The binder covered a long, mostly helical surface of its target, a bacterial type I restriction modification DNA specificity domain-containing protein. Hydrophobic and charged side chains alternated along this surface, which adjoined an aromatic patch. The binder, a 76-residue minibinder, lay against it with two helices.

Target sequence: MFNGEINEPGAGRLNSPSTKMNLSRIFKQHEQLSDINFLTKPFSLSDNPIKISDSVYLLPQYLFLFLKYQVNKPGLMNNIKNNPAVKNVRISIPDITKQYHIISKLNTIIKKIETEKALLYKFSVIYDAISKNSKTG

Starting binder: EEEEEEEDLEEIIEEIREAVEIVIRVLENLAYYLFEALFEGGDFDDENFFRFVNFIDRVRKAVRKLLKKKLKKKKK

Structure prediction before any mutation:
């Protein structure tokens, strides 16, 4: 049924469920995915999905976002392959088009967060400078 | 006079910092819930998504405009 049956105009590929897989198994098969530097690289036009199984492909940026926002464990990204929080975690891997869609929307929000944090830092510097002048006045 | 103006500006900048921190918190919560919703197989209305982030951008710009106004006064 989901494995390549005829697409209906109103039901297309959007009615395909995500594949669920153990993170620990994915990391054993693809050790590079547990490297934080690989996961945090800028996603670009040359980003290649990694074949996880017969019909399952995983974008590294999708995996990074899943770990950051769904697992929500302190320190996970620094020692991911040995972190016990990963041992029994299952990731839901939708088709590649859905992965790109999720990445695009979340990156829009993430860029806004980064901009606001940079602004907050600038205000903190200005605040410190003004407070210093007030005390010397 | 000048000490009062510096204290008033300091207070306004502190309020701006607090507003920016709230914006960051809201955006981080949105990212968390957006991924959770999409992970469960749901769709998210693109138009409402962009309306929300555009609203946040307008609030940020208003905060920056107020800060620039106060800093121009201080430069003199």
């Amino acid at each position: 049924m989901f494995n390549g049956e005829i697409n209906e105009p109103g039901a297309g590929r959007l009615n395909s469920p995500s594949t669920k897989m153990n993170l620990s198994r994915i990391f054993k098969q693809h050790e590079q995915l547990s490297d934080i530097n690989f996961l945090t690289k800028p996603f670009s036009l040359s980003d290649n999905p990694i074949k996880i199984s017969d019909s399952v492909y995983l974008l590294p940026q999708y995996l990074f976002l899943f770990l950051k926002y769904q697992v929500n464990k302190p320190g996970l990204m620094n020692n991911i392959k040995n972190n016990p929080a990963v041992k029994n975690v299952r990731i839901s891997i939708p088709d590649i088009t859905k992965q790109y869609h999720i990445i695009s929307k979340l990156n829009t929000i993430i860029k806004k967060i980064e901009t606001e944090k940079a602004l907050l830092y600038k205000f903190s510097v200005i605040y410190d400078a003004i407070s210093k002048n007030s005390k010397t006045g | 006079e000048e000490e009062e103006e510096e204290e008033d500006l300091e207070e306004i900048i502190e309020e701006i910092r607090e507003a920016v921190e709230i914006v960051i918190r809201v955006l981080e919560n949105l990212a968390y819930y957006l991924f959770e919703a999409l992970f469960e197989g749901g769709d998210f209305d693109d138009e409402n998504f962009f309306r929300f982030v555009n609203f946040i951008d307008r609030v940020r710009k208003a905060v920056r405009k107020l800060l620039k106004k106060k800093l121009k006064k201080k430069k003199k």

All structures and effects on binding were computational predictions, not measurements. Each design was compared with its parent, the best design up to that point, and only improvements were carried forward. Below, substituted positions belong to the binder and the residues they touch to the target.

The first design changed R to E at position 17, which lay against L120, F123 and Y127, and R to K at position 64, which touched L119. In the prediction, the pair appeared neutral. E17 kept L120 and F123 and hydrogen-bonded to the S124 backbone, while K64 made no lasting contact. Neither arginine seemed essential here.

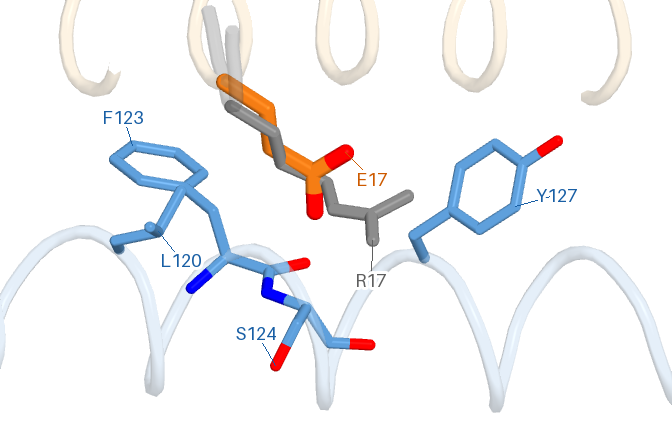
R to E at position 17 beside target L120, F123, S124 and Y127, with the old side chain gray, the new one orange and target residues blue. In every panel, a dashed line is a polar contact in that particular model; the text counts only contacts that most of the models share.

Next came E to K at position 21, against L120, and L to V at position 38, against I102. This variant was predicted to bind more avidly and became the parent. Both residues kept their partners, while binder F39 gained L65, Y69 and L106. Repacking around the smaller valine may have helped, although neither substitution was tested alone.

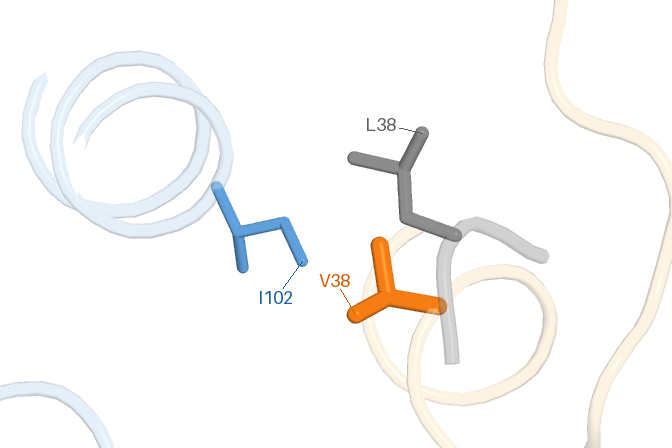
L to V at position 38, with target I102.

F to M at position 35 replaced a ring that rested on L65, Y69 and L106. With the parent as baseline, it raised predicted affinity and was retained. Methionine still met Y69 and L106. As no contact was gained, a flexible chain may simply have fitted this hydrophobic patch more comfortably.

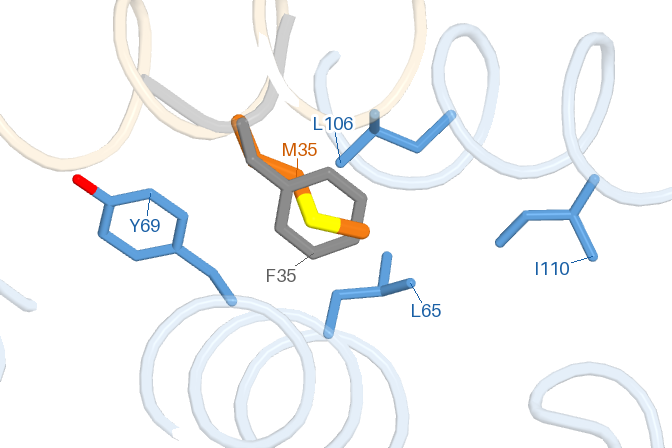
F to M at position 35, with target L65, Y69, L106 and I110.

I to E at position 24 was paired with E to R at position 28. The isoleucine had covered E116, K117 and L120, and the glutamate had touched I113 and formed a salt bridge with K117. Relative to the parent, the modelled association weakened greatly. E24 only grazed K117, and R28 only grazed I113. Lost hydrophobic packing and a positive charge near K117 could each have contributed.

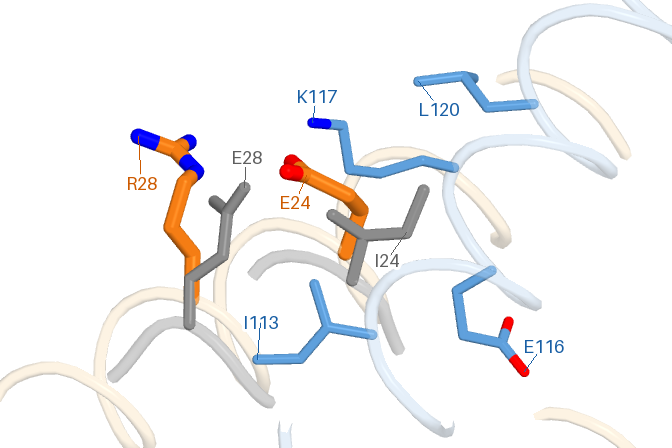
I to E at position 24 and E to R at position 28, with target I113, E116, K117 and L120.

Another design changed E to N at position 6, hydrogen-bonded to S134, and E to L at position 36, against Y69. The pair appeared neutral for predicted binding. N6 merely brushed I130, N133 and S134, and L36 stayed on Y69, suggesting that the peripheral hydrogen bond mattered little.

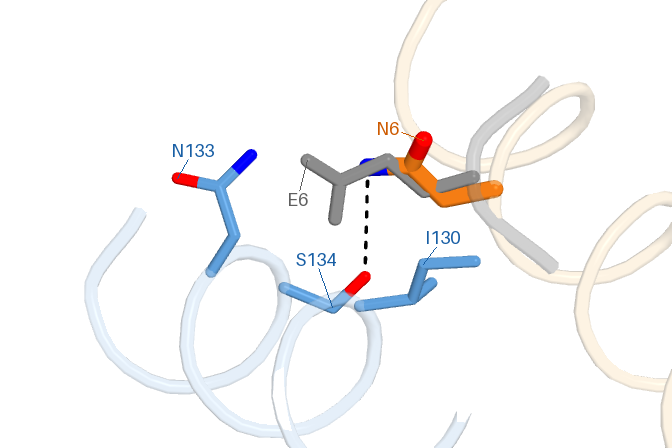
E to N at position 6, with target I130, N133 and S134.

R to M at position 60 replaced a second-helix residue that lay close to the like-charged K112 and formed a salt bridge with E116. The variant was predicted to bind less avidly than the parent. Methionine touched E116 and L120, but the binder shifted and its E10 lost Y127, I130 and S131. The salt bridge had probably helped hold the helices in register.

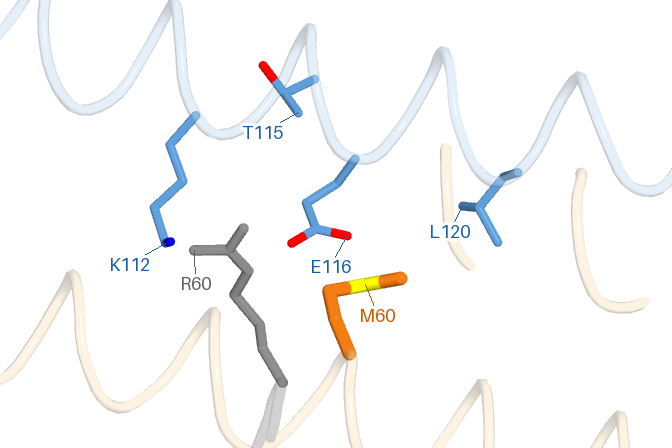
R to M at position 60, with target K112, T115, E116 and L120.

R to Y at position 17, L to D at position 27 and L to I at position 30 were made together. R17 had contacted L120, F123, S124 and Y127; L27 had covered I109, K112 and I113; and L30 had met I109. Predicted affinity fell far below the parent's. Y17 kept only L120 and S124, I30 lost steady contact, and D27 sat on I113 close to E116. A carboxylate in a hydrophobic site beside another acid was a plausible, though unisolated, cause.

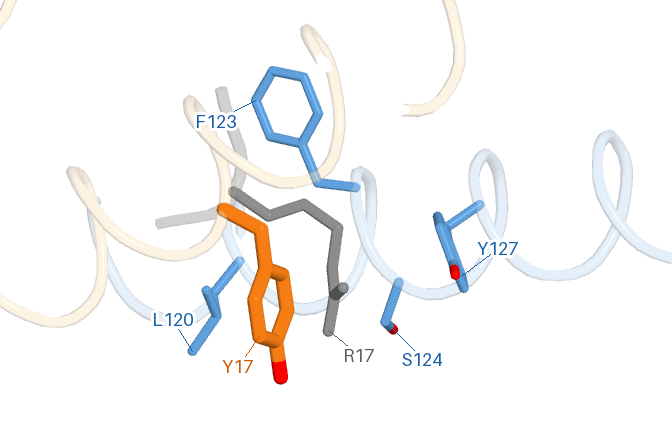
R to Y at position 17, with target L120, F123, S124 and Y127.

V to E at position 20, against E116, L119 and L120, accompanied L to I at position 27, against I109, K112 and I113. Together they did not appreciably alter the modelled association. E20 kept the valine's partners despite the like charge of E116, and I27 retained only I113. Position 27 perhaps needed hydrophobic character more than leucine's exact shape.

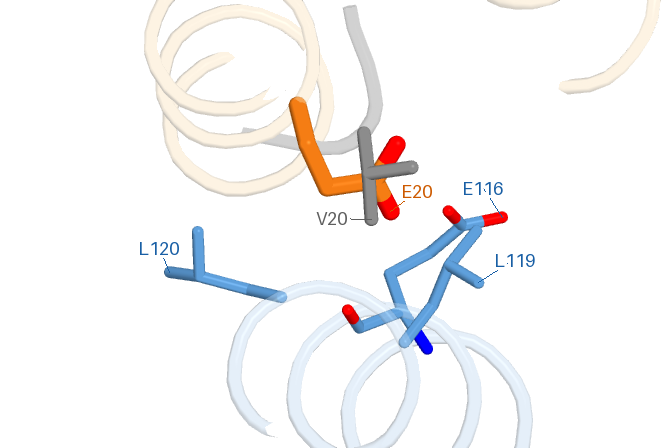
V to E at position 20, with target E116, L119 and L120.

R to H at position 17, which contacted L120, F123, S124 and Y127, was combined with V to S at position 23, against E116. In the prediction, binding was severely compromised. H17 kept only F123 and S124, S23 made no stable contact, and binder L9 and E10 lost packing. A ring may have fitted position 17 poorly, as with tyrosine, but the loss of valine could equally have been responsible.

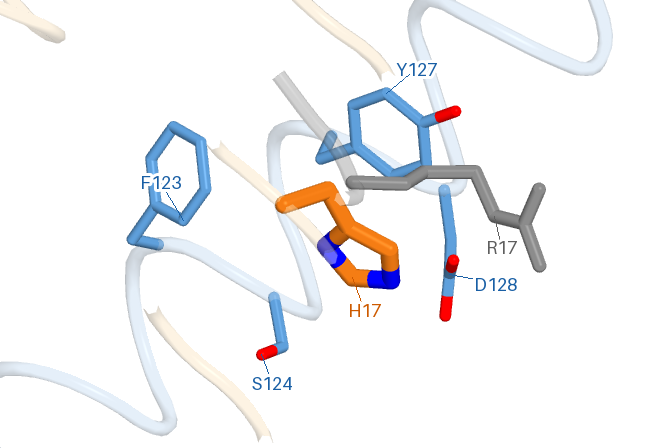
R to H at position 17, with the old binder laid onto the new pose, beside target F123, S124, Y127 and D128.

The following design changed E to S at position 2, E to L at position 10 and F to A at position 39. E2 had no steady partner, E10 had touched Y127 and I130 and hydrogen-bonded to S131, and F39 had covered Y62, L65, F66 and Y69. The variant was expected to bind more avidly and became the parent. S2 remained free, L10 lay on Y127 and I130, A39 touched only F66, and binder A31 gained Y69 and I109. Leucine plausibly suited its nonpolar neighbours and alanine may have allowed closer seating, but their contributions were not separated.

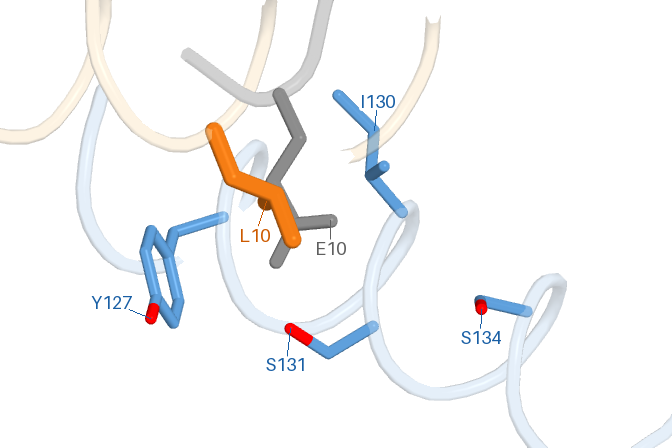
E to L at position 10, with target Y127, I130, S131 and S134.

L to F at position 10, on Y127 and I130, came with R to K at position 60, the salt-bridge partner of E116. Predicted affinity stayed at the parent's baseline. F10 additionally reached S131, and K60 preserved the salt bridge. Given the result with methionine, positive charge seemed to be what position 60 required.

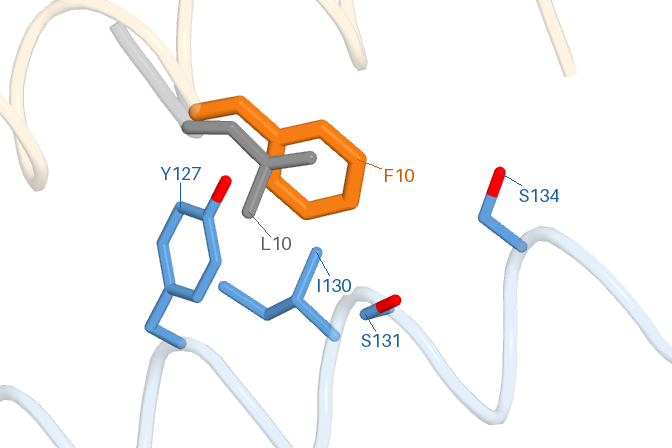
L to F at position 10, with target Y127, I130, S131 and S134.

L to F at position 9, against I130, was joined by E to D at position 40, which grazed K20. Relative to the parent, the computed association was essentially unchanged. Both kept the same contacts, so the larger ring apparently found nothing more to cover.

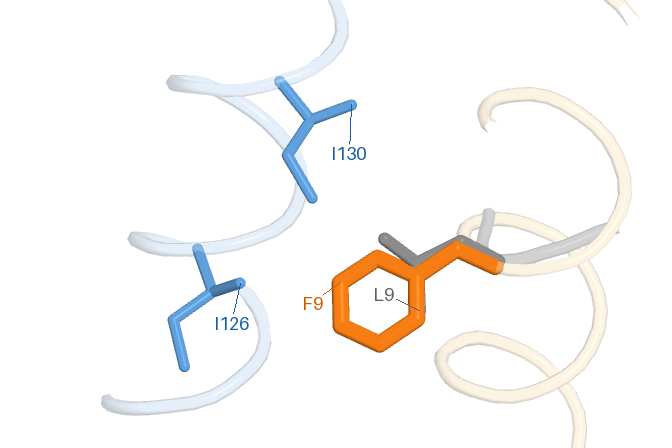
L to F at position 9, with target I126 and I130.

Y to N at position 32 removed a ring lying across Y69, Q70 and V71. The substitution appeared neutral in the model. Asparagine only skimmed Y69, implying that packing on this target loop contributed little.

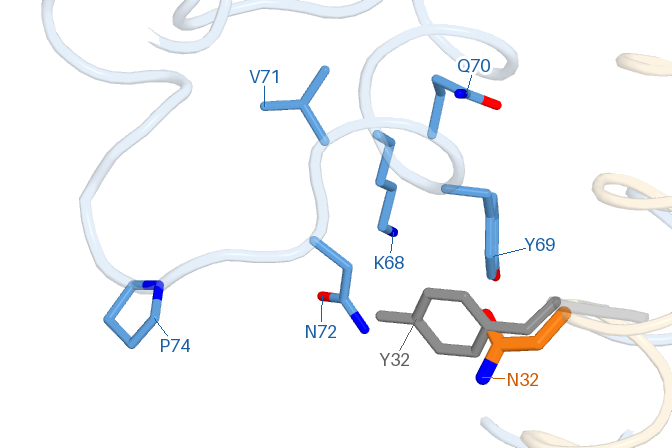
Y to N at position 32, with target K68, Y69, Q70, V71, N72 and P74.

A further design changed V to Y at position 20, Y to Q at position 32 and M to I at position 35. V20 had touched E116, L119 and L120; Y32 the loop from Y69 to V71; and M35 F66, Y69, I102 and L106. It was predicted to bind about as well as the parent. Y20 exchanged L120 for F123, Q32 lost Q70, and I35 lost I102. Another aliphatic residue seemed able to stand in for methionine.

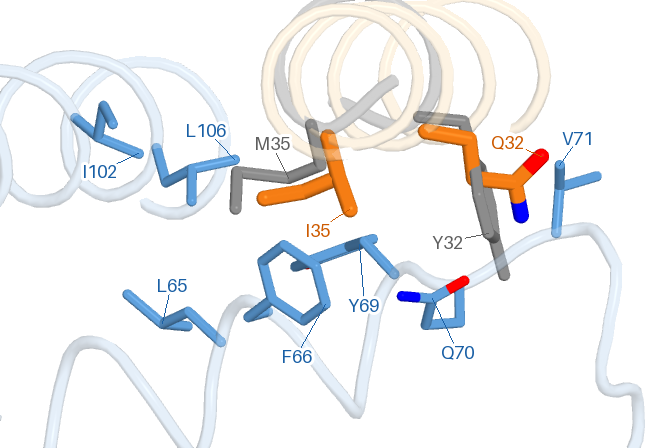
M to I at position 35 and Y to Q at position 32, with target L65, F66, Y69, Q70, V71, I102 and L106.

L to Y at position 10, E to L at position 14 and R to L at position 17 were then combined. L10 had rested on Y127 and I130, E14 had brushed Y127, and R17 had met L120 and F123 and hydrogen-bonded to S124. Predicted affinity remained at baseline. Y10 added a hydrogen bond to Y127, and both leucines packed against that ring, with L17 also keeping L120, F123 and S124. Further coverage of Y127 apparently offered no net benefit.

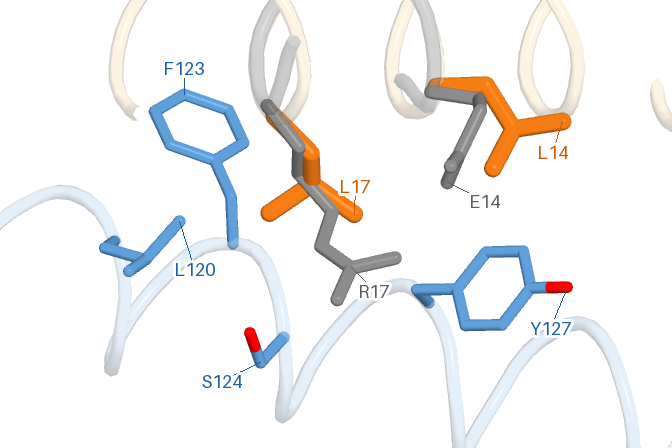
R to L at position 17 and E to L at position 14, with target L120, F123, S124 and Y127.

G to E at position 41, which grazed S16, accompanied F to Y at position 49, against K105 and I109. The pair strengthened the modelled association and was carried forward. E41 had no steady partner, whereas Y49 kept its packing and hydrogen-bonded to the K105 backbone. Nearby, binder E40, D43 and F44 gained contacts with K20, K98 and I102, respectively. Either the new hydroxyl or a rearranged turn between the helices could explain the gain.

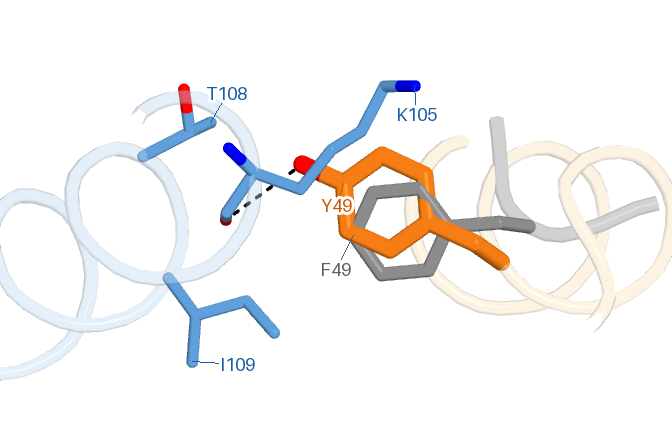
F to Y at position 49, with target K105, T108 and I109.

A to G at position 31, against Y69, was made with R to K at position 64, which now formed a salt bridge with E116. In the prediction, binding was compromised. G31 only skimmed Y69, L106 and I109, and K64 lost steady contact. Glycine removes packing and tends to destabilise helices, and K64 had been tolerated earlier, but in a different parent, so the cause remained uncertain.

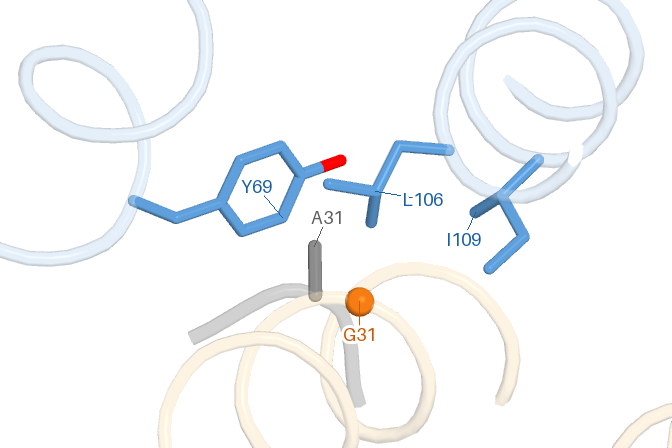
A to G at position 31, with target Y69, L106 and I109.

E to Q at position 28, which touched I113 and paired with K117, came with L to I at position 67, against F123. The variant was predicted to bind about as well as the parent. Q28 only brushed Y69, I113 and K117, while I67 stayed on F123. The K117 salt bridge therefore seemed dispensable.

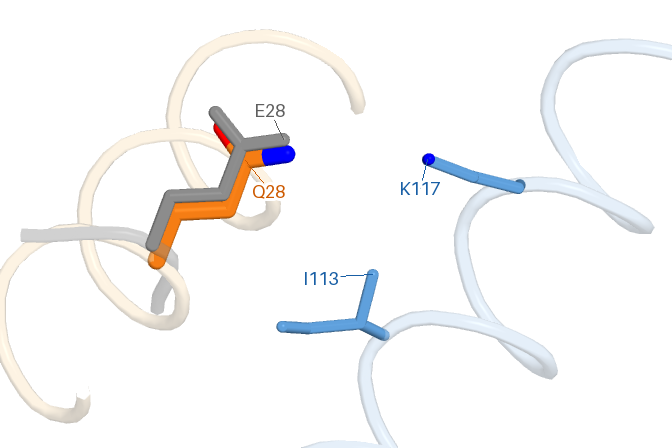
E to Q at position 28, with target I113 and K117.

The best design overall carried S2, L10, K21, M35, V38, A39, E41 and Y49. It had a confidently modelled interface and was predicted to bind far better than the starting binder.

Final binder: ESEEEEEDLLEIIEEIREAVKIVIRVLENLAYYLMEAVAEEGDFDDENYFRFVNFIDRVRKAVRKLLKKKLKKKKK

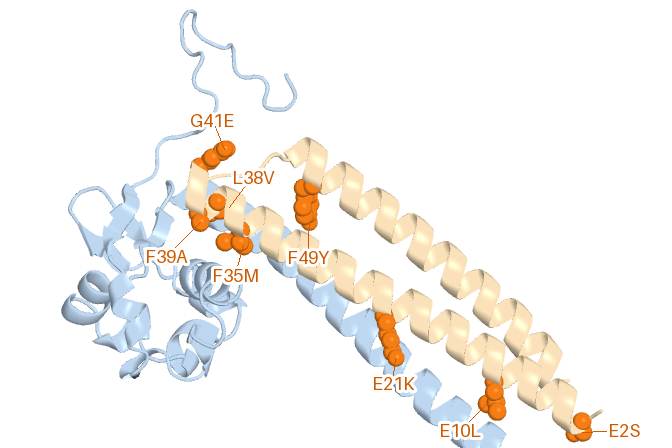
The final complex, with the target pale blue, the binder pale orange and side chains that differ from the start as orange spheres.

For this target, the predictions favoured a largely nonpolar first-helix face: a hydrophobic or aromatic residue at position 10 against Y127 and I130, aliphatic residues at positions 23, 24 and 27 along the stretch from I109 to K117, and methionine or isoleucine at position 35 against Y69 and L106. Small residues at positions 31, 38 and 39 completed this face. On the second helix, they favoured a positive charge at position 60 for E116, and tyrosine at position 49 beside K105. Positions 6, 20 and 32 were permissive. Removing the charge at position 60 was disfavoured. So, on evidence from combined substitutions only, were acids at positions 24 and 27, serine at 23, arginine at 28, glycine at 31, and tyrosine or histidine at 17.